The target is a PspA/IM30 family protein from an unclassified Nitrospirota bacterium, or possibly one domain of that protein.

Target sequence: MMSRFRRFKSDFRTGWAKVRQGTAKVADRSLEEMEFLRLKFQLYKVEDQIKEHLRAAGERAFQLIERKGGGVLEDKEIQDLFRKVDQLKQEEARIRFEMDQIKDQG

The binder is a nanobody (VHH) of 123 residues, with this starting sequence: QVQLQESGGGLVQPGGSLRLSCAASGDISGVFIMGWYRQAPGHQRELVAVKASSGSAVYTESVKGRFTISRDNARKMVYLQMNSLKPEDTAVYYCNAVELPGGDLTGDDERYWGQGTQVTVSS

Predicted complex (target, then binder):
């Protein structure tokens, strides 16, 4: 059997034609598609925030090294940025878990 | 590989409208989501809207009710109709396509970007 996700993806890509045929089954899949898309939207925002915090941490680390003082791991700004990344990675994992729950029901 | 080309940007007065277009080329058979991002000078790129091939769409809060994303799968096009434009909408707008390797919707996405089109809202 194809994975439920591949079947779901196929139905998702053609769902609007099936909706014109007017079944409750098609309406249920439309609600699942909207929830999945909303989760993807949230996931992309979290991923972009992680990238930005890591970019900022890298820039800060480079500046600390150039000043010859070092102290990268002791720097409060880098510690705060890494704490934010840890929190965002937990949110990312929660979102991916929710998407996987939709995959298992489809 | 997917290639994206935006068009339709320009200078417009506050309250005006613009319609952005994005033409996709290459093998788009695996492209599940297309969308628009924007980046203002000195800011990080932000997600504006996404549209699934089936028709579902999601928008960032600041553009709801003013912007409409639409998609023509047969012509490999995605559009962003922008109404009631405000100076804070000034940015470079990027078209984005998301391919799902092996059809796995929970896996890592392959994301493709256009070159961007400038939208300037100024009196």
């Amino acid at each position: 059997m194809m994975s439920r996700f591949r079947r779901f993806k196929s139905d998702f890509r053609t769902g609007w034609a099936k909706v014109r045929q007017g079944t409750a089954k098609v309406a249920d899949r439309s609600l699942e598609e909207m929830e999945f898309l909303r989760l993807k939207f949230q996931l992309y925002k979290v991923e972009d925030q992680i990238k930005e915090h890591l970019r900022a941490a890298g820039e800060r680390a480079f500046q600390l090294i150039e000043r010859k003082g070092g102290g990268v791991l002791e720097d409060k700004e880098i510690q705060d940025l890494f704490r934010k990344v840890d929190q965002l990675k937990q949110e990312e994992a929660r979102i991916r878990f929710e998407m996987d729950q939709i995959k298992d029901q489809g | 590989q997917v290639q994206l080309q935006e068009s339709g940007g320009g200078l417009v007065q506050p309250g005006g409208s613009l319609r952005l277009s994005c033409a996709a080329s290459g093998d788009i058979s695996g492209v599940f989501i297309m969308g628009w991002y924007r980046q203002a000078p000195g800011h990080q790129r932000e997600l504006v809207a996404v549209k699934a091939s089936s028709g579902s769409a999601v928008y960032t809060e600041s553009v709801k009710g003013r912007f409409t994303i639409s998609r023509d799968n047969a012509r490999k096009m995605v559009y962003l109709q922008m109404n009631s434009l405000k100076p804070e909408d000034t940015a470079v707008y990027y078209c984005n396509a998301v391919e799902l390797p092996g059809g796995d919707l929970t896996g890592d996405d392959e994301r493709y970007w256009g070159q961007g089109t400038q939208v300037t809202v100024s009196s």

The site is a helical surface running from the target's Arg29 to Glu52, together with Met99, Asp100 and Lys103. Residues are numbered sequentially along each chain, without an antibody numbering scheme. All structures and outcomes here come from computation, and none has been measured in an experiment.

## Variant 1: S54N

Q: The starting design has no reliable modelled position on the target, so its CDR2 residue Ser54 has no known partners. Is S54N predicted to bind worse than the start?

A: Yes, worse. Asn offers a slightly larger polar side chain, but the binder's position stays uncertain and no contacts explain the drop.

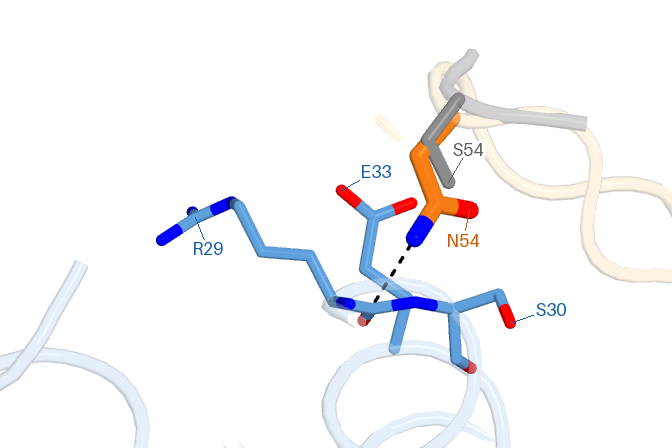
S54N near the target's Arg29, Ser30 and Glu33, with the old binder overlaid on the new pose, the old side chain gray, the new one orange and target residues blue. These views use one predicted model apiece and draw its polar contacts as dashes; only those that persist from model to model count as bonds in the text.

## Variant 2: I33K+A52F

Q: The binder's Ile33 in CDR1 and Ala52 in CDR2 also lack assignable contacts. What is the predicted verdict on I33K+A52F?

A: Unfavourable; modelled binding goes down. One mutation adds charge and the other bulk, but with no dependable pose, neither can be singled out.

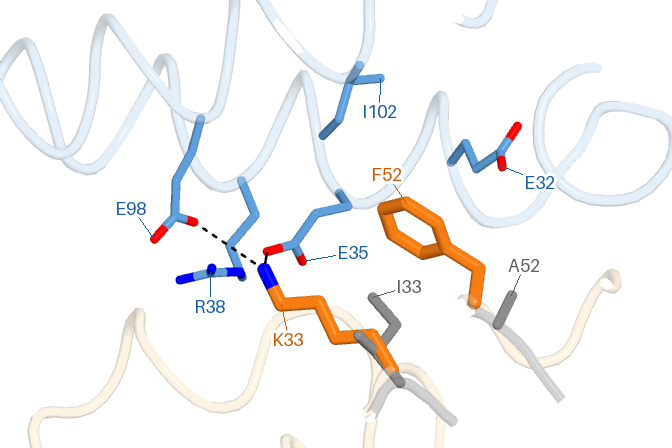
I33K+A52F near the target's Glu32, Glu35 and Arg38, with the old binder overlaid on the new pose.

## Variant 3: D109A

Q: The binder's Asp109, in CDR3, has no established partner. With D109A, would the binder be expected to hold the target more firmly?

A: No, less firmly, by prediction. Ala removes a negative charge, and the binder still finds no settled position.

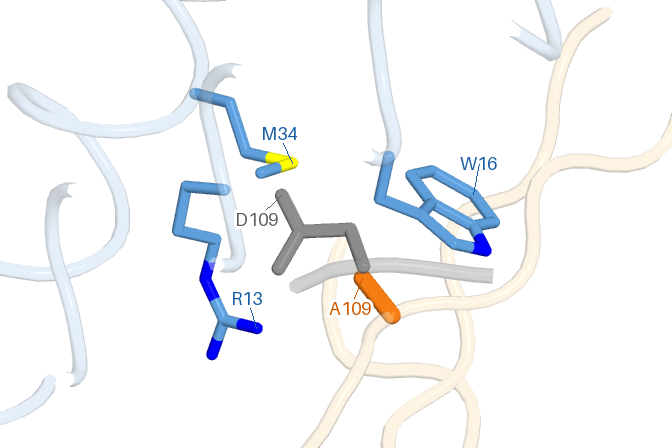
D109A near the target's Arg13, Trp16 and Met34, with the old binder overlaid on the new pose.

## Variant 4: D109H

Q: D109H replaces the same unplaced Asp with an imidazole ring. Is this variant likely to gain or lose predicted affinity?

A: It is likely to lose affinity. The pose remains unresolved. His, like Ala, gives up the negative charge, which may matter here. The start remains the best design so far.

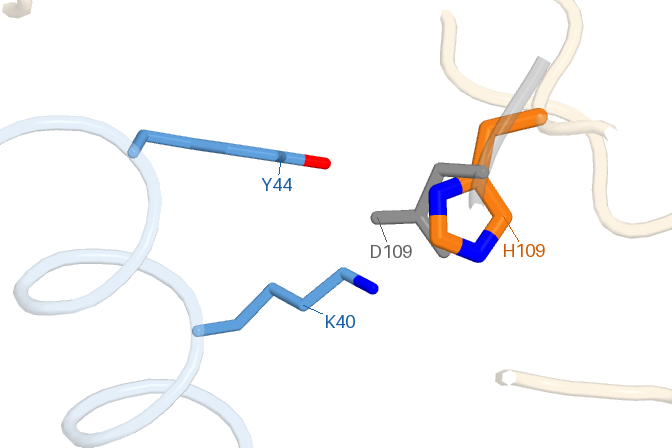
D109H with the target's Lys40 and Tyr44.

## Variant 5: D109E

Q: D109E lengthens the unplaced Asp109 by one methylene. For predicted binding, is it an upgrade or a downgrade?

A: An upgrade in the model, and a confident pose appears. Glu109 forms a salt bridge with the target's Lys40 and both hydrogen bonds to and packs against its Tyr44. The position probably needs charge and reach together: Asp is shorter, while Ala and His lack the carboxylate. D109E is carried forward.

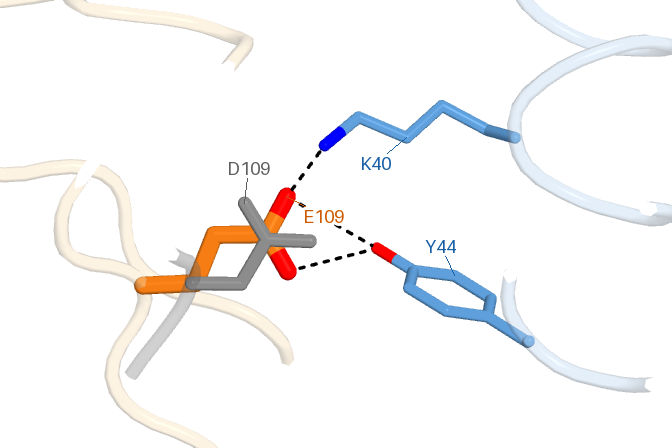
D109E with the target's Lys40 and Tyr44.

## Variant 6: T106P

Q: The binder's Thr106, in CDR3, just grazes the target's Asp100 and Lys103. Is T106P predicted to be favourable or unfavourable for binding?

A: Strongly unfavourable in the model, and the pose is no longer reliable. Such light contacts hardly explain so large a loss. Proline restricts the backbone and removes its NH, so it may distort the loop that carries Glu109.

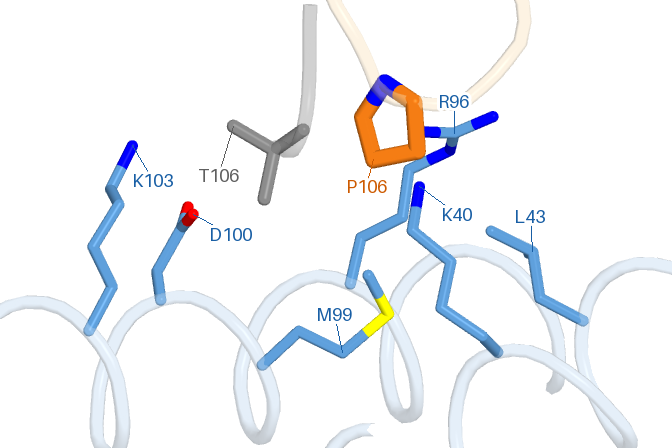
T106P overlaid on the earlier pose, near the target's Met99, Asp100 and Lys103.

## Variant 7: A57T

Q: The binder's Ala57, in CDR2, lightly brushes the target's Met34 and Leu37. Is A57T predicted to bind worse than the best design so far?

A: Yes, far worse, with no trustworthy pose left. Thr adds a small branched side chain that this particular design may not accommodate, though the contacts give no clear reason.

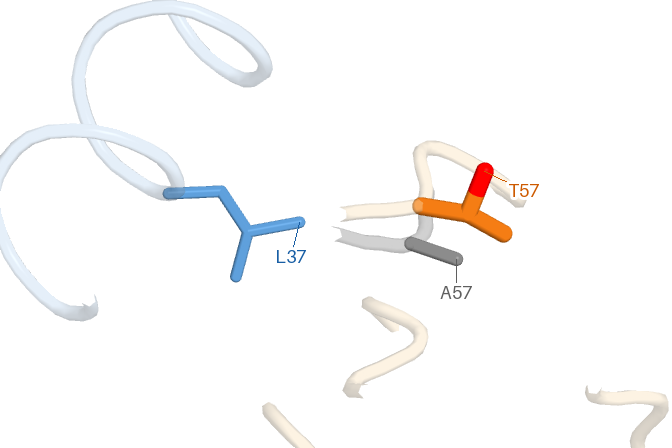
A57T with the target's Leu37.

## Variant 8: A52Y+L105E

Q: The binder's Ala52 rests against the target's Leu37. Its CDR3 residue Leu105 packs against the target's Phe12 and Phe36, and has a backbone hydrogen bond to Lys40. What verdict does the prediction give A52Y+L105E?

A: Very unfavourable; modelled binding falls sharply and the pose becomes uncertain. Tyr could crowd the target's Leu37, and Glu would put a charge against aromatic rings. Either or both could be responsible.

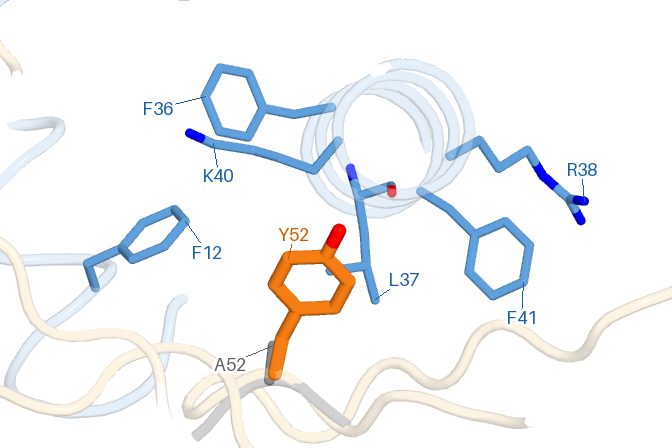
A52Y overlaid on the earlier pose, near the target's Phe36, Leu37 and Phe41.

## Variant 9: S54L+N96W

Q: Neither the binder's Ser54 in CDR2 nor its Asn96 at the base of CDR3 touches the target consistently. With S54L+N96W, would the predicted hold be firmer?

A: Yes, the modelled hold is much firmer. Leu54 lies against the target's Arg29 and Glu33, with a backbone hydrogen bond to Glu33, while Trp96 packs against the target's Tyr44. The binder's Phe32 also gains contact with the target's Glu33, and its framework Tyr37 packs against and hydrogen bonds to the target's Asp48.

The larger nonpolar side chains probably cover surface that the small polar ones left open, including the carbon stems of charged residues. Their separate contributions are unknown, and both are carried forward.

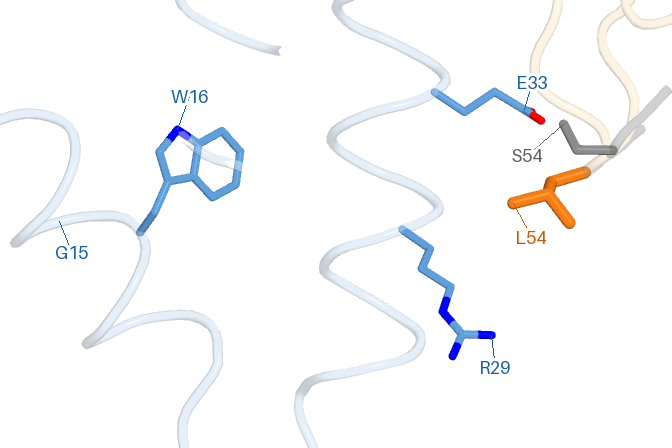
S54L with the target's Trp16, Arg29 and Glu33.

## Variant 10: S56V+R111N

Q: The binder's Ser56, in CDR2, hydrogen bonds to the target's Glu33 through backbone and side chain, and lies against Glu33 and Met34. Its CDR3 residue Arg111 packs against the target's Tyr44 and forms a salt bridge with Glu47. Is S56V+R111N expected to gain or lose affinity?

A: It is expected to lose a great deal, and the binder can no longer be placed with confidence. Val lacks the hydroxyl and Asn lacks Arg's charge and length, so either mutation may remove an anchor.

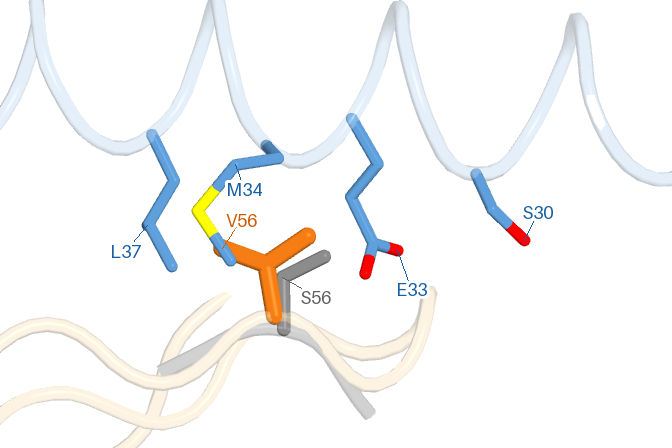
S56V overlaid on the earlier pose, near the target's Ser30, Glu33 and Met34.

## Variant 11: I33R

Q: The binder's Ile33 nestles against the target's Leu37, Lys40 and Tyr44. Is I33R an upgrade or a downgrade for predicted binding?

A: A large predicted downgrade, without a dependable pose. Arg probably disrupts nonpolar packing and brings a positive charge close to the target's Lys40. The loss with I33K+A52F is consistent with this, though that variant changes another position too.

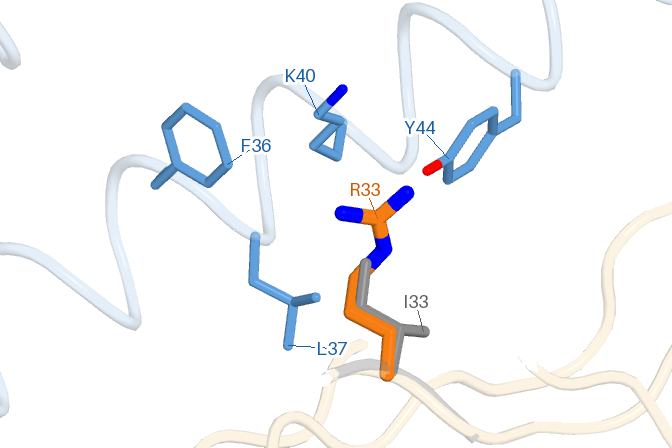
I33R overlaid on the earlier pose, near the target's Leu37, Lys40 and Tyr44.

## Variant 12: A57T

Q: In the design that now includes Leu54 and Trp96, Ala57 still only skims the target's Met34 and Leu37. Is A57T favourable or unfavourable for modelled binding here?

A: Favourable by prediction, and it is carried forward. Thr57 makes the same faint contacts, so they do not explain the gain. The mutation that did so poorly in variant 7 now helps, perhaps because the better anchored binder can accommodate it. A mutation's effect can depend on the rest of the design.

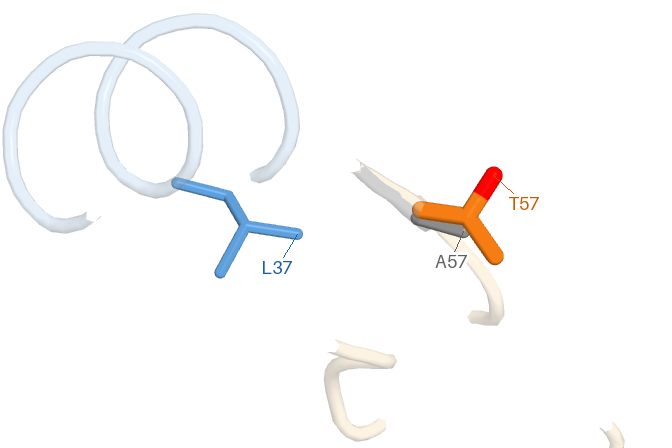
A57T with the target's Leu37.

## Variant 13: A52I

Q: The binder's Ala52 sits against the target's Glu33 and Leu37. Is A52I predicted to bind worse than the best design so far?

A: Yes, far worse, and confidence in the pose is lost. Ile is nonpolar like Ala, so size and branching are the likely problems. The losses in the paired variants with Phe or Tyr here also fit a tight space.

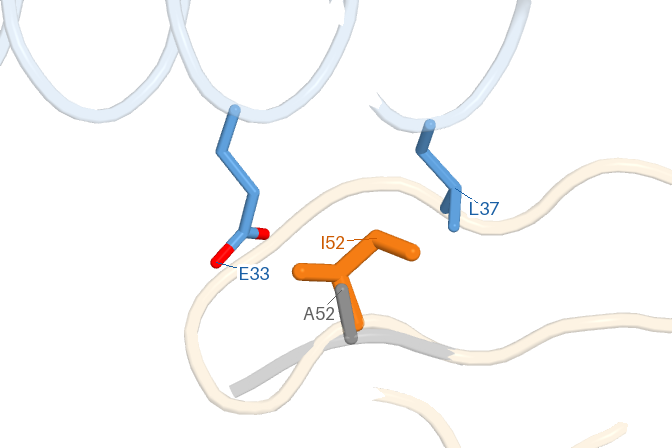
A52I overlaid on the earlier pose, near the target's Glu33 and Leu37.

## Variant 14: L100F+L105Y

Q: In CDR3, the binder's Leu100 has no lasting target contact, while Leu105 packs against the target's Phe36 and has a backbone hydrogen bond to Lys40. What is the predicted verdict on L100F+L105Y?

A: Neutral; modelled binding is about flat. Phe100 reaches the target's Lys40, and Tyr105 keeps Leu's contacts. The binder's Asp104 gains packing against the target's Lys103, while its Phe32 loses touch with the target's Glu33. These changes may offset each other. Neither mutation is kept.

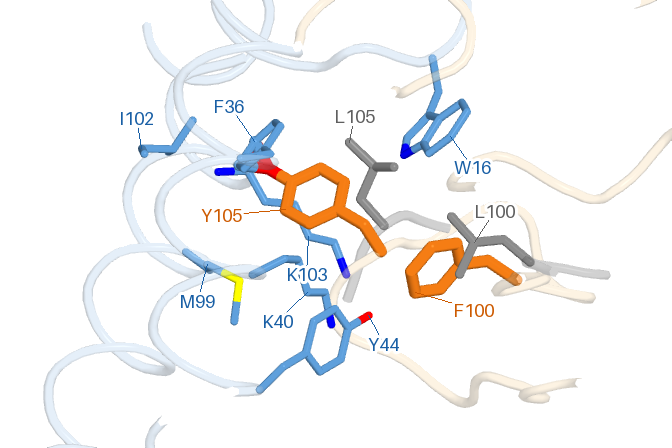
L100F+L105Y with the target's Phe36, Lys40, Tyr44 and Lys103.

## Variant 15: L100F

Q: With L100F alone, replacing a Leu that makes no regular contact, would the binder be expected to hold on more firmly?

A: No, the prediction is about as firm as before. Phe100 and the binder's Ile33 both gain packing against the target's Lys40, which apparently adds little. Comparison with variant 14 suggests that L105Y is roughly neutral too, at least alongside Phe100. The design keeps Leu100.

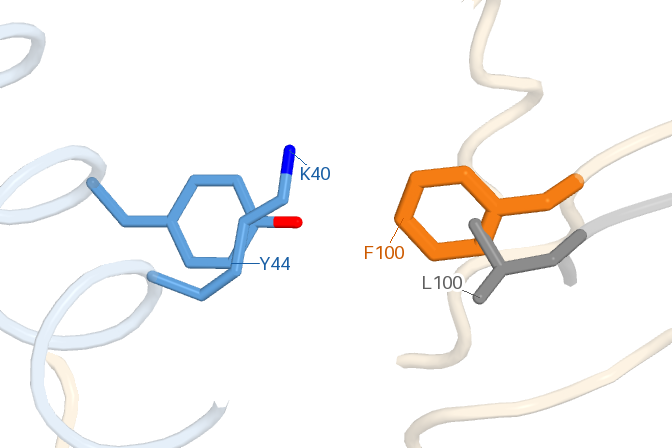
L100F with the target's Lys40 and Tyr44.

## Variant 16: V50W+T57I

Q: In CDR2, the binder's Val50 packs against the target's Leu37 and Phe41, and Thr57 just reaches Met34 and Leu37. Is V50W+T57I likely to gain or lose predicted affinity?

A: It is likely to lose heavily, and no reliable pose remains. Trp may be too large for the space Val fills, but a contribution from Ile57 cannot be excluded.

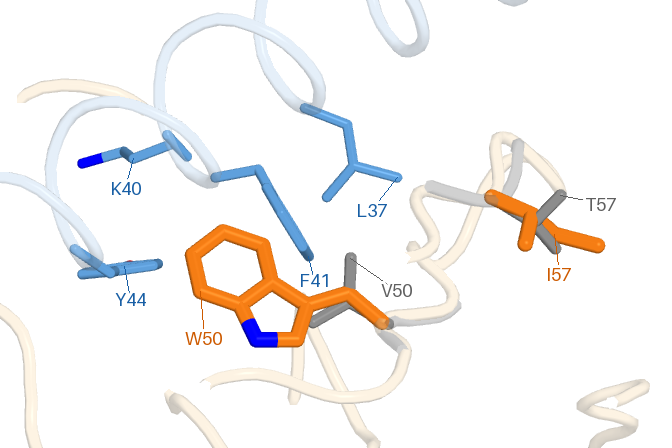
V50W+T57I overlaid on the earlier pose, near the target's Leu37, Phe41 and Tyr44.

## Variant 17: S53R+L100F

Q: The binder's Ser53, in CDR2, makes a backbone hydrogen bond to the target's Glu33, and Leu100 has no steady partner. For predicted binding, is S53R+L100F an upgrade or a downgrade?

A: Neither; the model shows a sideways move. Phe100 again meets the target's Lys40. Arg53 only grazes the target's Glu33, losing the hydrogen bond and forming no salt bridge. A nearby opposite charge apparently offers little without suitable geometry. Neither mutation is kept.

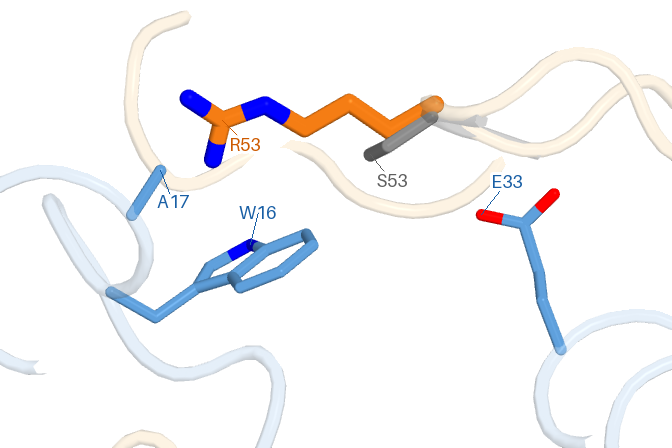
S53R near the target's Trp16, Ala17 and Glu33, with the old binder overlaid on the new pose.

## What the target wants

The best design overall is variant 12, carrying S54L+A57T+N96W+D109E. It has a confident modelled interface and is predicted to bind far better than the start.

Final sequence: QVQLQESGGGLVQPGGSLRLSCAASGDISGVFIMGWYRQAPGHQRELVAVKASLGSTVYTESVKGRFTISRDNARKMVYLQMNSLKPEDTAVYYCWAVELPGGDLTGDEERYWGQGTQVTVSS

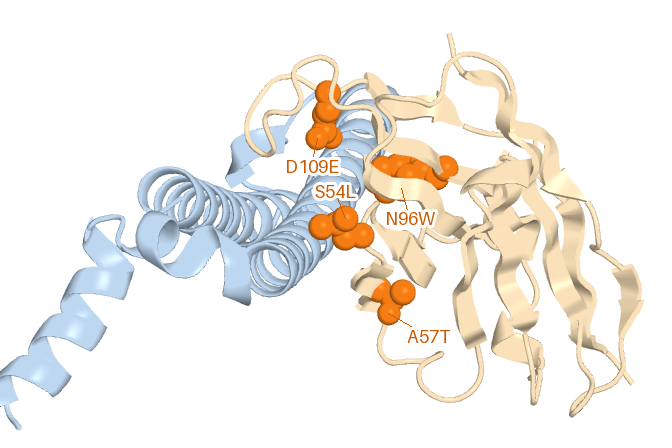
The final complex, with the target pale blue, the binder pale orange and side chains that differ from the start as orange spheres.

The predictions favour compact nonpolar side chains over the target's Leu37, Phe41 and Tyr44, supplied by the binder's Ile33, Val50 and Ala52 and supported by Leu47 and Val58. Larger ones suit positions that previously lacked steady contact: Leu54 against the target's Arg29 and Glu33, and Trp96 against its Tyr44, which helped as a pair. At binder position 105, either Leu or Tyr can cover the target's Phe36.

Around this packing, the models favour well-placed polar partners. The binder's Glu109 has the charge and reach for the target's Lys40 and Tyr44, and its Arg111 pairs with the target's Glu47. The CDR2 backbone and Ser56 hydroxyl hold the target's Glu33. The binder's Tyr37 and Arg45 meet the target's Asp48, while its Asp104 and Thr106 meet Lys103, although the framework contacts and Asp104 go untested by mutation. Thr57 is favoured only once Leu54 and Trp96 are present.

The predictions argue against bulk at binder position 52, positive charge at 33, proline at 106, and Ala or His at 109. Paired variants also suggest caution with Trp50, Ile57, Glu105, Val56 and Asn111. Extra contact alone, as with Phe100, brings no predicted benefit.